# Reshaping an antibody interface on a KTSC domain

The target is a KTSC domain-containing protein from Enterobacterales.

Target sequence (residues written without a prefix): MLFQDVTSSKIKTIGYYPSEKILEIVFIASGTYQYVGVSAKTHKAFLEAKSKGRFFDGVIKDKYLCRKIG

Starting antibody Fv (heavy chain H:, light chain L:, each numbered sequentially): VH: EVQLVQSGRGLVRPGGSLRLSCAASGFTFSNYDMSWVRQGPGMGLEWVSTILGGINYTYYVDSVKGRFTISRDNSKDTLFLHMTSLRAEDTAVYYCAKRSKGYLPFSSFGSWGQGTLVTVSS VL: DIVMTQSPSTLSASVGDRVTITCRASQSISNYLAWYQQKPGKAPKLLMYKASNLHTGVPSRFSGSGSGTEFTLTISSLQTDDFATYYCQKLGTGQSTFGPGTKVEIK

Co-folded model of the target and the binder:
Amino acid sequence: MLFQDVTSSKIKTIGYYPSEKILEIVFIASGTYQYVGVSAKTHKAFLEAKSKGRFFDGVIKDKYLCRKIG
Amino acid sequence: EVQLVQSGRGLVRPGGSLRLSCAASGFTFSNYDMSWVRQGPGMGLEWVSTILGGINYTYYVDSVKGRFTISRDNSKDTLFLHMTSLRAEDTAVYYCAKRSKGYLPFSSFGSWGQGTLVTVSS
Amino acid sequence: DIVMTQSPSTLSASVGDRVTITCRASQSISNYLAWYQQKPGKAPKLLMYKASNLHTGVPSRFSGSGSGTEFTLTISSLQTDDFATYYCQKLGTGQSTFGPGTKVEIK
Repeated sequence: MLFQDVTSSKIKTIGYYPSEKILEIVFIASGTYQYVGVSAKTHKAFLEAKSKGRFFDGVIKDKYLCRKIG
Repeated sequence: EVQLVQSGRGLVRPGGSLRLSCAASGFTFSNYDMSWVRQGPGMGLEWVSTILGGINYTYYVDSVKGRFTISRDNSKDTLFLHMTSLRAEDTAVYYCAKRSKGYLPFSSFGSWGQGTLVTVSS
Repeated sequence: DIVMTQSPSTLSASVGDRVTITCRASQSISNYLAWYQQKPGKAPKLLMYKASNLHTGVPSRFSGSGSGTEFTLTISSLQTDDFATYYCQKLGTGQSTFGPGTKVEIK
């Protein structure tokens, strides 16, 4: 499990649970969400993206089942 | 108080099928991850399967993938394990377990059912 | 995959003894470890979570310590009610999450 604060207008923290393939995102305004079935490759690409917000919108949003946890 | 009451017991032949159930009360069932953990005769505990709360997503130990299906009916607060292609090594007491904290995937098993013996023999 | 081991496998002790059970993980699991007590014919009971936190209703003679790869459960003064098998568990849903167990027998 790896958590990283990031520079973004929408996203505060990106976390990942490798064994469970769960991506956890703490949004600045919307709370905390878990996205399931996310590969380690996708997580790495997310951390390396120039814009975390655009990566989320284009790659994560509506592509993975998710739940709000906080 | 949290209660997990199991039903469904079985003596089945190899290759057979069985469905276990676990009726939950005392908590908001749909919000919690639920698991099955089994214990063979004289053996330790082995995690079998988990179904997440709030979404329909499941995990299985490799030895049961393709044979066992975990499911839940949130309208009846009931957890199920549908077992097919049963083998002698599946003989065990099967426990349902509730995670101690709602959506936290790393929380411990704070509540357990009483166990259901499943025997697979010819 | 992370393998959990426990030592000793079996331990004989008298009432009043201090008992220590060790659990080891093959890779660091930080403090994501739980301890369970199981008596014959009964479901396991949660004792400790996140390595050192006592679960509600568990007597204070139980304590846990450790992080990373080595963890201990200590019973400061063994009671007759403490005859049981103790399991550690790596928290999560991966394969082989429980240790093999430590049976505590009363002399």

Every structure and binding outcome here comes from prediction, and none was measured.

## CDR-H3 and its neighboring loops

With H:Leu104Phe + H:Phe106Tyr, both in CDR-H3, computed binding went up. H:Leu104 had no steady contact, whereas the new ring rested against Tyr17, a plausible gain from aromatic packing. Position H:106 kept Tyr17 and traded Glu20 for Met1. H:Pro105 picked up Glu20, and the H:Tyr103 backbone hydrogen-bonded to Gln34. The pair became the template.

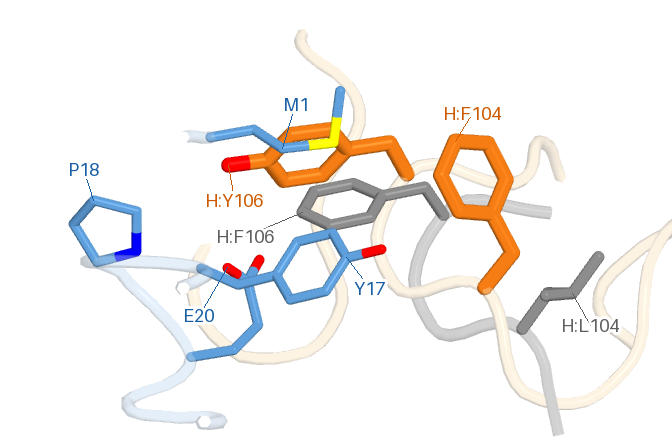
H:Leu104Phe + H:Phe106Tyr near Met1, Tyr17 and Glu20, with old side chains gray, new ones orange and target residues blue. The close-ups each come from a single predicted structure, whose polar contacts are dashed; the text goes by what most predictions agree on, which may be fewer bonds.

H:Asn56Gly + H:Tyr57Arg + H:Tyr106Phe came out far behind in the prediction, and the complex could not be placed reliably. In CDR-H2, H:Asn56 had only grazed Leu65, but H:Tyr57 had covered Val36 and Gly37. A charged arginine may be a poor cover for that nonpolar patch.

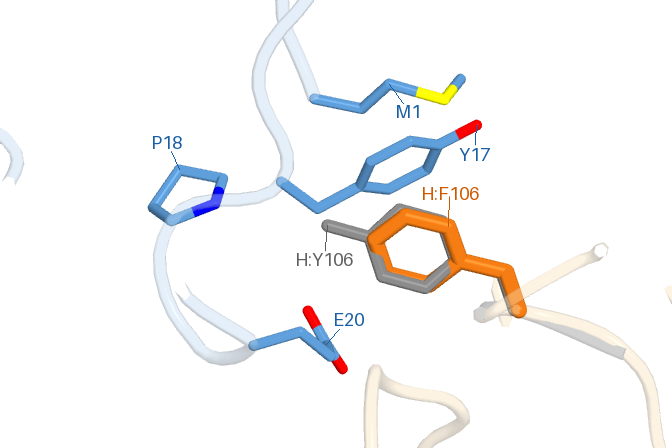
H:Tyr106Phe near Met1, Tyr17 and Glu20, overlaid on the template's pose.

The predicted effect of H:Gly102Tyr + L:Tyr32Leu + L:Gln95Pro was negative. Like the glycine before it, H:Tyr102 found no lasting partner. Leucine preserved the CDR-L1 contact with Met1, while proline gave up the CDR-L3 contact with Ser19. A hydrogen bond to the Glu20 backbone passed from H:Tyr59 to H:Tyr57, suggesting a shift in the fit.

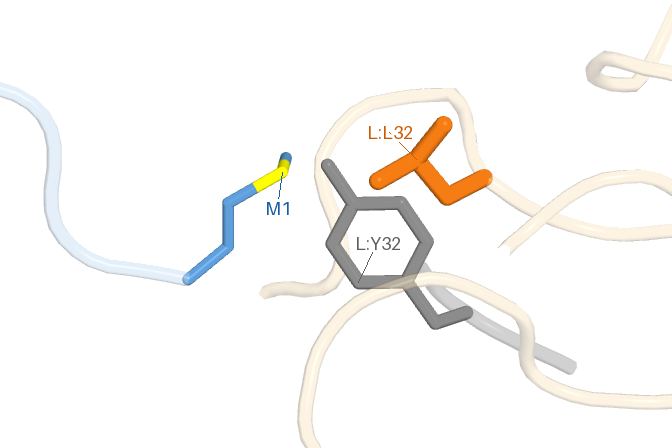
L:Tyr32Leu beside Met1.

H:Arg99Gly + H:Gly102Tyr + L:Gln95Pro underperformed by a wide margin in silico. Position H:99 had no steady target contact in either form, and H:Tyr102 merely brushed Ile69. L:Pro95 again lacked the Ser19 contact, and H:Tyr106 let go of Met1. These modest losses do not fully explain so large a drop.

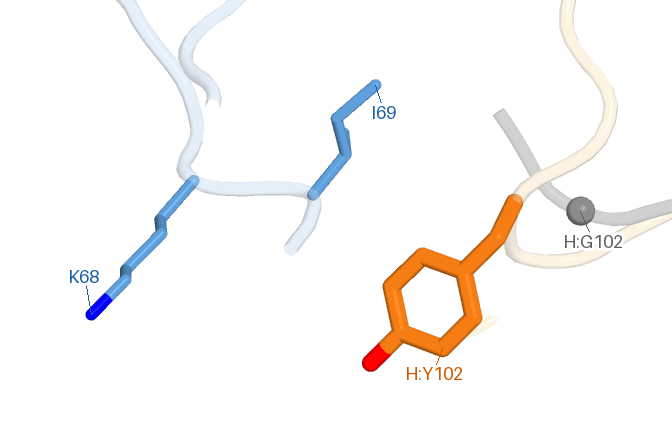
H:Gly102Tyr near Lys68 and Ile69.

For H:Arg99Gly + L:Tyr32Leu + L:Gly94Ser, computed binding went down. Where L:Gly94 had skimmed Glu20, serine formed a hydrogen bond to the Ser19 backbone. However, L:Leu32 missed Met1 and H:Phe104 left Tyr17, while H:99 stayed out of contact. The new bond may not have repaid the lost packing.

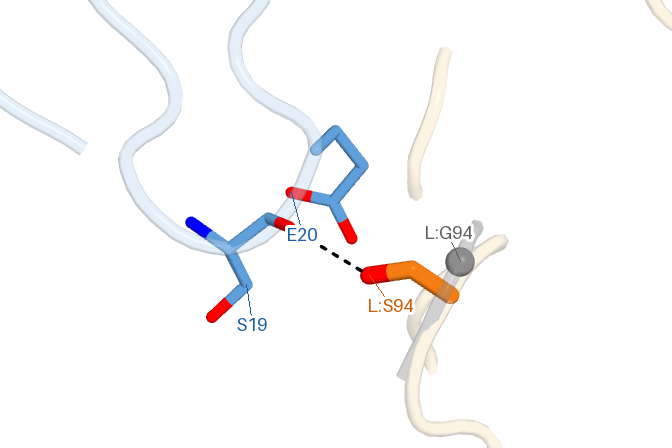
L:Gly94Ser beside Ser19 and Glu20.

## Contacts with the Arg67 strand and the Glu20 loop

H:Asp33Tyr + H:Tyr59Arg was expected to be a much weaker binder, and no dependable pose emerged. H:Asp33, in CDR-H1, had formed a salt bridge with Arg67, which neutral tyrosine cannot replace. H:Tyr59 had lain against Glu20 and hydrogen-bonded to its backbone. Arginine might seem a natural partner for glutamate, but it lacks the ring that supported that arrangement.

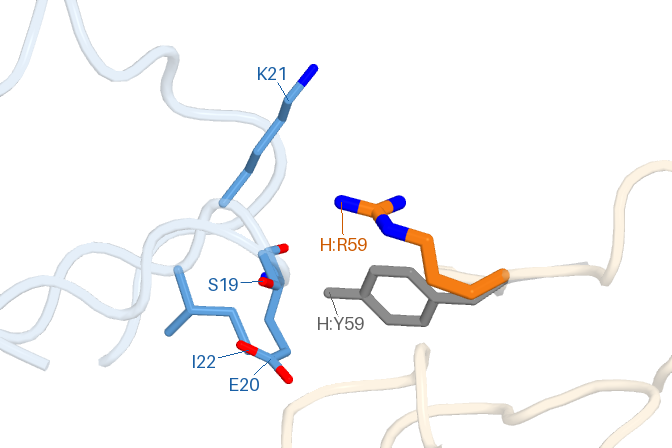
H:Tyr59Arg near Ser19, Glu20, Lys21 and Ile22, overlaid on the template's pose.

H:Tyr103Gln + L:Gly92Tyr came out behind in the prediction. H:Tyr103 had packed against Arg67 and Ile69 and bonded to Gln34 through its backbone. Glutamine kept none of this, perhaps because it offers less nonpolar surface. L:Tyr92 added little over glycine, only grazing Met1 and Glu20, and H:Phe104 moved from Tyr17 to Ile22.

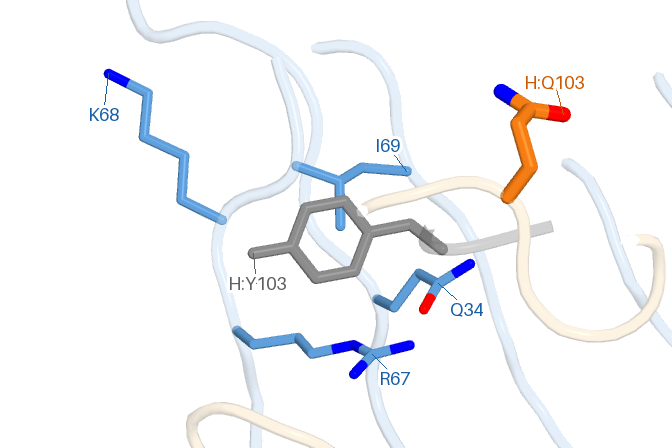
H:Tyr103Gln near Gln34, Arg67 and Ile69.

Computed binding went down with H:Lys101Tyr + H:Gly102Tyr + L:Gln95Pro. Neither CDR-H3 position engaged the target before or after, and the Ser19 contact disappeared with L:Gln95. The added rings therefore supplied no packing, and replacing a flexible glycine may have constrained the loop.

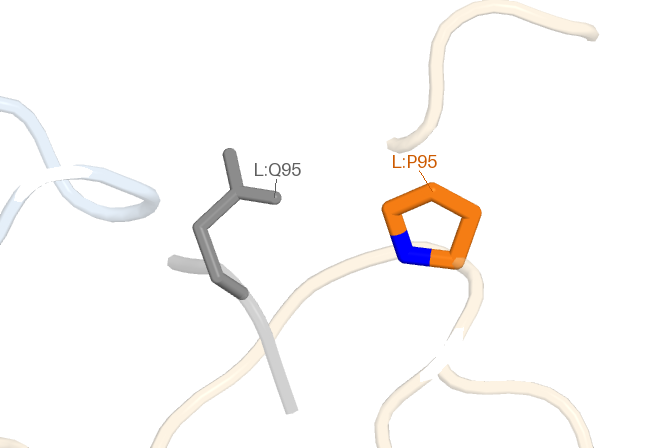
L:Gln95Pro, with the template overlaid on the new pose and no target residue close enough to draw.

The predicted effect of H:Leu52Gln + H:Tyr103Leu + H:Pro105Tyr was strongly negative, leaving the binding mode uncertain. H:Leu52 and H:Tyr103 had both leaned on Arg67, whose long side chain offers a packing surface as well as a charge. H:Pro105 had touched Tyr17 and Glu20, and its rigidity may have shaped the loop. Any of the three changes could be responsible.

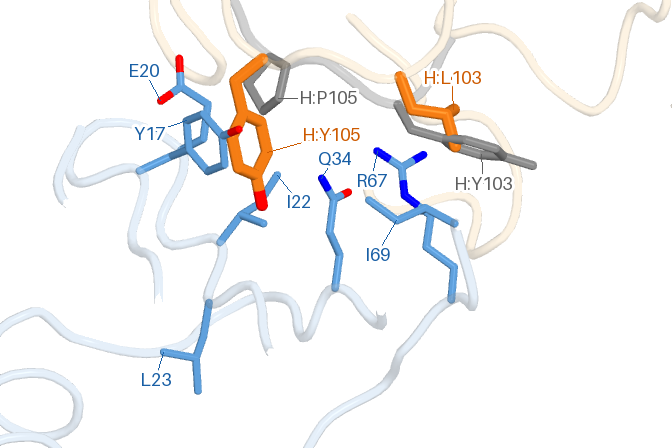
H:Pro105Tyr + H:Tyr103Leu near Tyr17, Glu20, Arg67 and Ile69, overlaid on the template's pose.

H:Leu52Val + H:Tyr103Phe + H:Phe104Trp fell far behind in the prediction, without a trustworthy pose. The changes shortened a side chain lying against Arg67, removed the hydroxyl from the ring on Ile69, and enlarged the ring on Tyr17. Each is chemically conservative, which suggests that exact shape matters here.

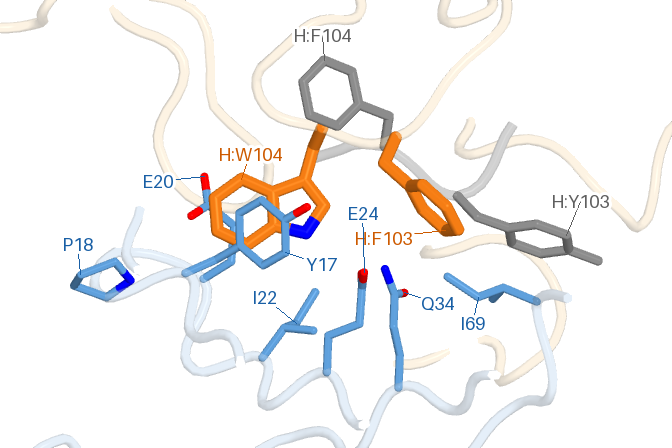
H:Phe104Trp + H:Tyr103Phe near Tyr17, Glu20, Gln34 and Ile69, overlaid on the template's pose.

## The light chain and CDR-H3

H:Tyr106Phe + L:Thr93Ser underperformed in silico. Phenylalanine held on to Met1 and Tyr17, but serine only skimmed Glu20 and Ile22, whereas L:Thr93 had packed against Glu20 and hydrogen-bonded to it through its backbone. H:Phe104 lost Tyr17 and H:Pro105 lost Glu20, although H:Tyr103 gained a backbone bond to Arg67. Threonine's methyl group may help seat the loop.

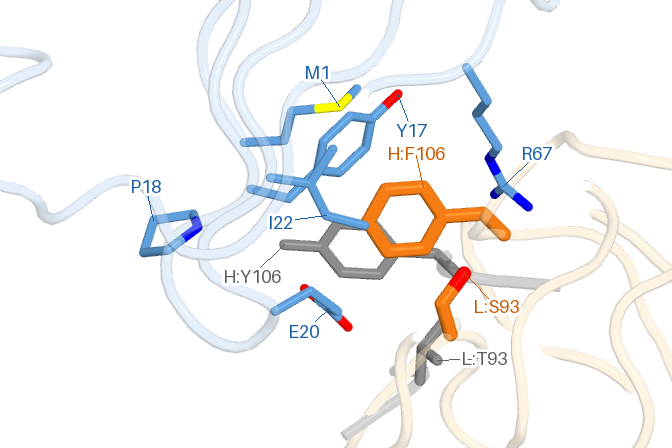
H:Tyr106Phe + L:Thr93Ser near Met1, Tyr17, Glu20 and Ile22.

H:Arg99Gly + L:Tyr32Leu + L:Gln95Pro outperformed the template in silico and replaced it. The changed residues added no contacts: H:Gly99 stayed clear, L:Leu32 kept Met1, and L:Pro95 gave up Ser19. Instead, H:Phe104 moved from Tyr17 onto Glu20 and Ile22, and H:Tyr59 also reached Ile22, while H:Tyr103 lost its Gln34 bond and H:Tyr106 lost Met1. The benefit was probably indirect, through loop shape. Each pair of these changes had lost earlier alongside H:Gly102Tyr or L:Gly94Ser, so either those partners were harmful or all three were needed together.

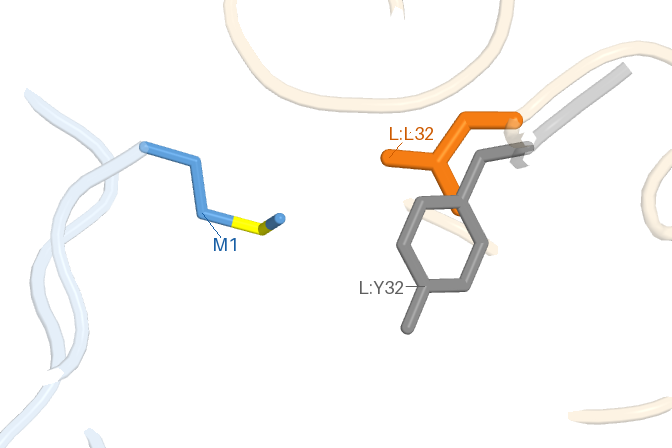
L:Tyr32Leu beside Met1, with the earlier template overlaid on the new pose.

## Side chains around Tyr17, Ile22 and Val36

Against the new template, H:Tyr57Asp + H:Tyr59Phe was expected to be a far weaker binder, with no reliable placement. Aspartate put a short, charged side chain where a ring had covered Val36. Phenylalanine might still pack against Glu20 and Ile22, but it lacks the hydroxyl needed for the hydrogen bond to the Glu20 backbone.

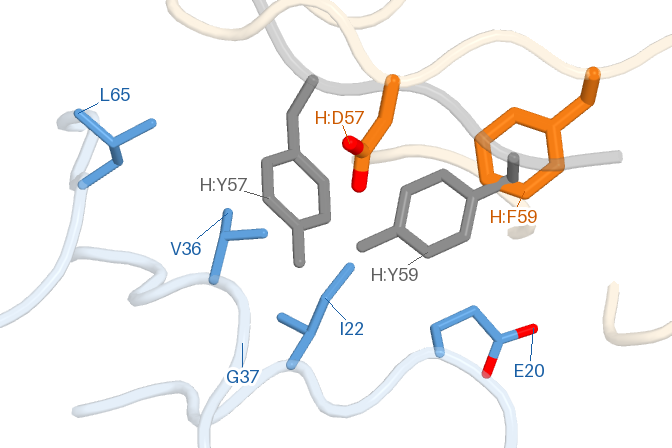
H:Tyr59Phe + H:Tyr57Asp near Glu20, Ile22, Val36 and Gly37.

With H:Gly53Ser + H:Tyr103Leu + H:Phe104Val, computed binding went down sharply and the pose became uncertain. The H:Gly53 backbone had hydrogen-bonded to Arg67, a close approach that a side chain could disturb. H:Tyr103 had covered Ile69, while H:Phe104 had covered Glu20 and Ile22 and made a backbone bond to Gln34. Smaller aliphatic residues may not fill those spaces.

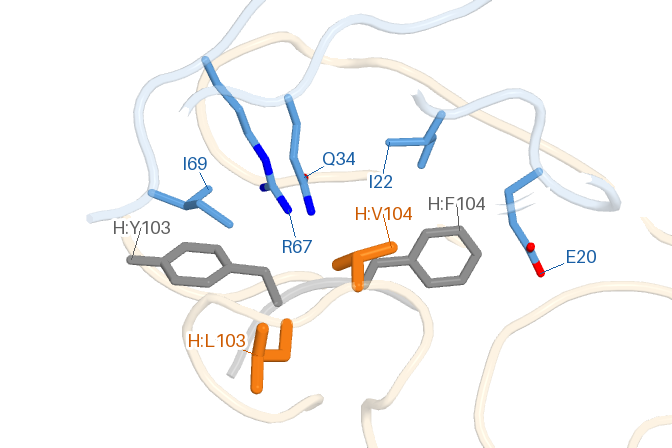
H:Phe104Val + H:Tyr103Leu near Glu20, Ile22, Gln34 and Ile69.

H:Phe104Trp + H:Tyr106Phe + L:Thr93Phe came out well behind in the prediction. In this template, L:Thr93 packed against Tyr17 and Pro18 and hydrogen-bonded to Glu20 and the Ser19 backbone. L:Phe93 lost those bonds and sat on Glu20 and Ile22, the former partners of H:Phe104. H:Trp104 only brushed Tyr17, and H:Phe106 lost it. Contacts with Cys66, Ile22 and Glu20 vanished elsewhere too, as though the added bulk had dislodged neighboring loops.

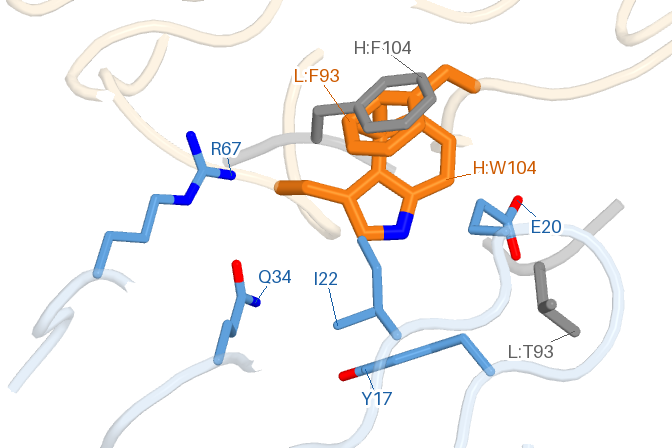
L:Thr93Phe + H:Phe104Trp near Tyr17, Glu20 and Ile22, with the template overlaid on the new pose.

The predicted effect of H:Tyr57Gly + L:Gly94Ala was strongly negative, and no convincing complex formed in the model. Glycine removed the ring from Val36. Alanine added a methyl group where the L:Gly94 backbone had hydrogen-bonded to Glu20, possibly straining that geometry.

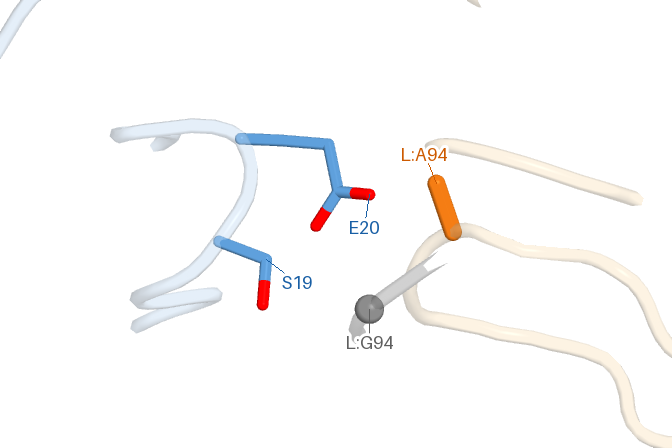
L:Gly94Ala beside Ser19 and Glu20.

H:Tyr59Trp + H:Phe104Tyr underperformed heavily in silico. Both new rings touched Glu20 but lost Ile22. H:Tyr104 kept the Gln34 bond and added one to Glu20, while H:Tyr57 took over Ile22 and the Glu20 backbone bond from H:59 and reached Gly37. Meanwhile, H:Tyr106 left Tyr17, and L:Thr93 lost Pro18 and its Ser19 bond. The new interactions apparently came at the expense of the surrounding fit.

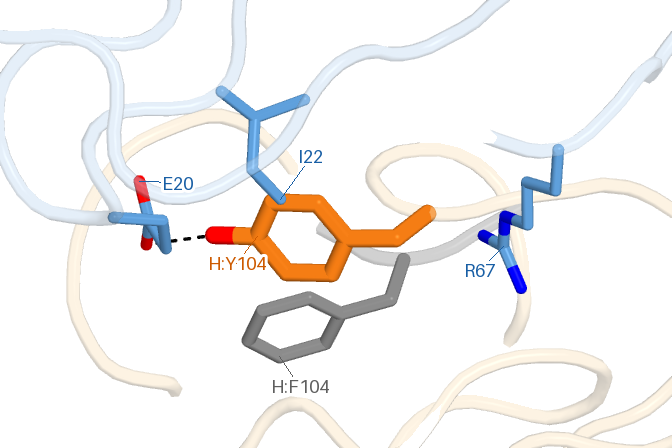
H:Phe104Tyr near Glu20, Ile22 and Arg67.

H:Tyr106Ala + L:Leu32Gly was expected to be a much weaker binder. The shortened residues no longer reached Tyr17 and Met1, respectively. H:Tyr57 again took over the Glu20 backbone bond and Ile22 from H:Tyr59, L:Thr93 lost Pro18, and H:Ile55 gained Leu65. Removing bulk on one side seems to have let the whole interface shift.

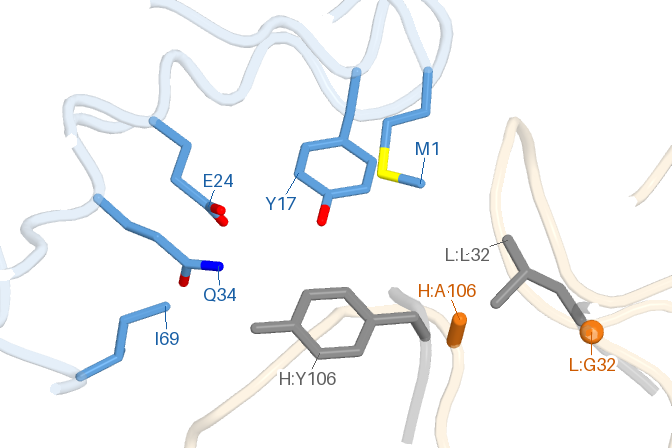
H:Tyr106Ala + L:Leu32Gly near Met1 and Tyr17.

## What the target wants from a binder

The best design carried H:Arg99Gly + H:Leu104Phe + H:Phe106Tyr + L:Tyr32Leu + L:Gln95Pro. It came out far ahead of the starting antibody in the prediction, with a confidently modelled interface.

Final sequence: VH: EVQLVQSGRGLVRPGGSLRLSCAASGFTFSNYDMSWVRQGPGMGLEWVSTILGGINYTYYVDSVKGRFTISRDNSKDTLFLHMTSLRAEDTAVYYCAKGSKGYFPYSSFGSWGQGTLVTVSS VL: DIVMTQSPSTLSASVGDRVTITCRASQSISNLLAWYQQKPGKAPKLLMYKASNLHTGVPSRFSGSGSGTEFTLTISSLQTDDFATYYCQKLGTGPSTFGPGTKVEIK

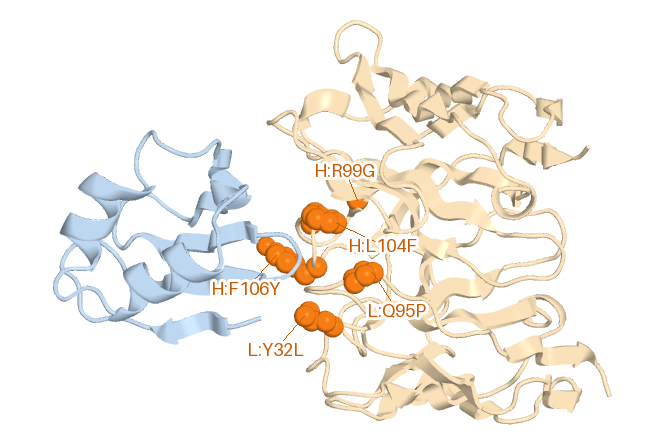
The whole final complex, with the target pale blue, the binder pale orange and side chains that differ from the start as orange spheres.

Because changes always came in groups, each positional preference is an inference. Around Arg67, the predictions favor an acidic partner at H:Asp33, nonpolar packing from H:Leu52 and H:Ile55, and a close backbone approach at H:Gly53. On the exposed strand residues, they favor rings: H:Tyr57 on Val36, H:Tyr103 on Ile69, H:Phe104 on Ile22, and H:Tyr106 on Tyr17 beside H:Pro105. Leucine at L:32 suffices to reach Met1.

At the loop from Pro18 to Glu20, the predictions favor hydrogen bonds from H:Tyr59, L:Thr93 and the backbone of L:Gly94. H:Gly99 and L:Pro95 are best kept together with L:Leu32, since their gain appeared only in that combination.

The predictions argue against losing the salt bridge, putting charge at H:57 or H:59, shrinking the contact rings, enlarging H:Phe104 or L:Thr93, and adding tyrosine at H:102, where it found no steady partner.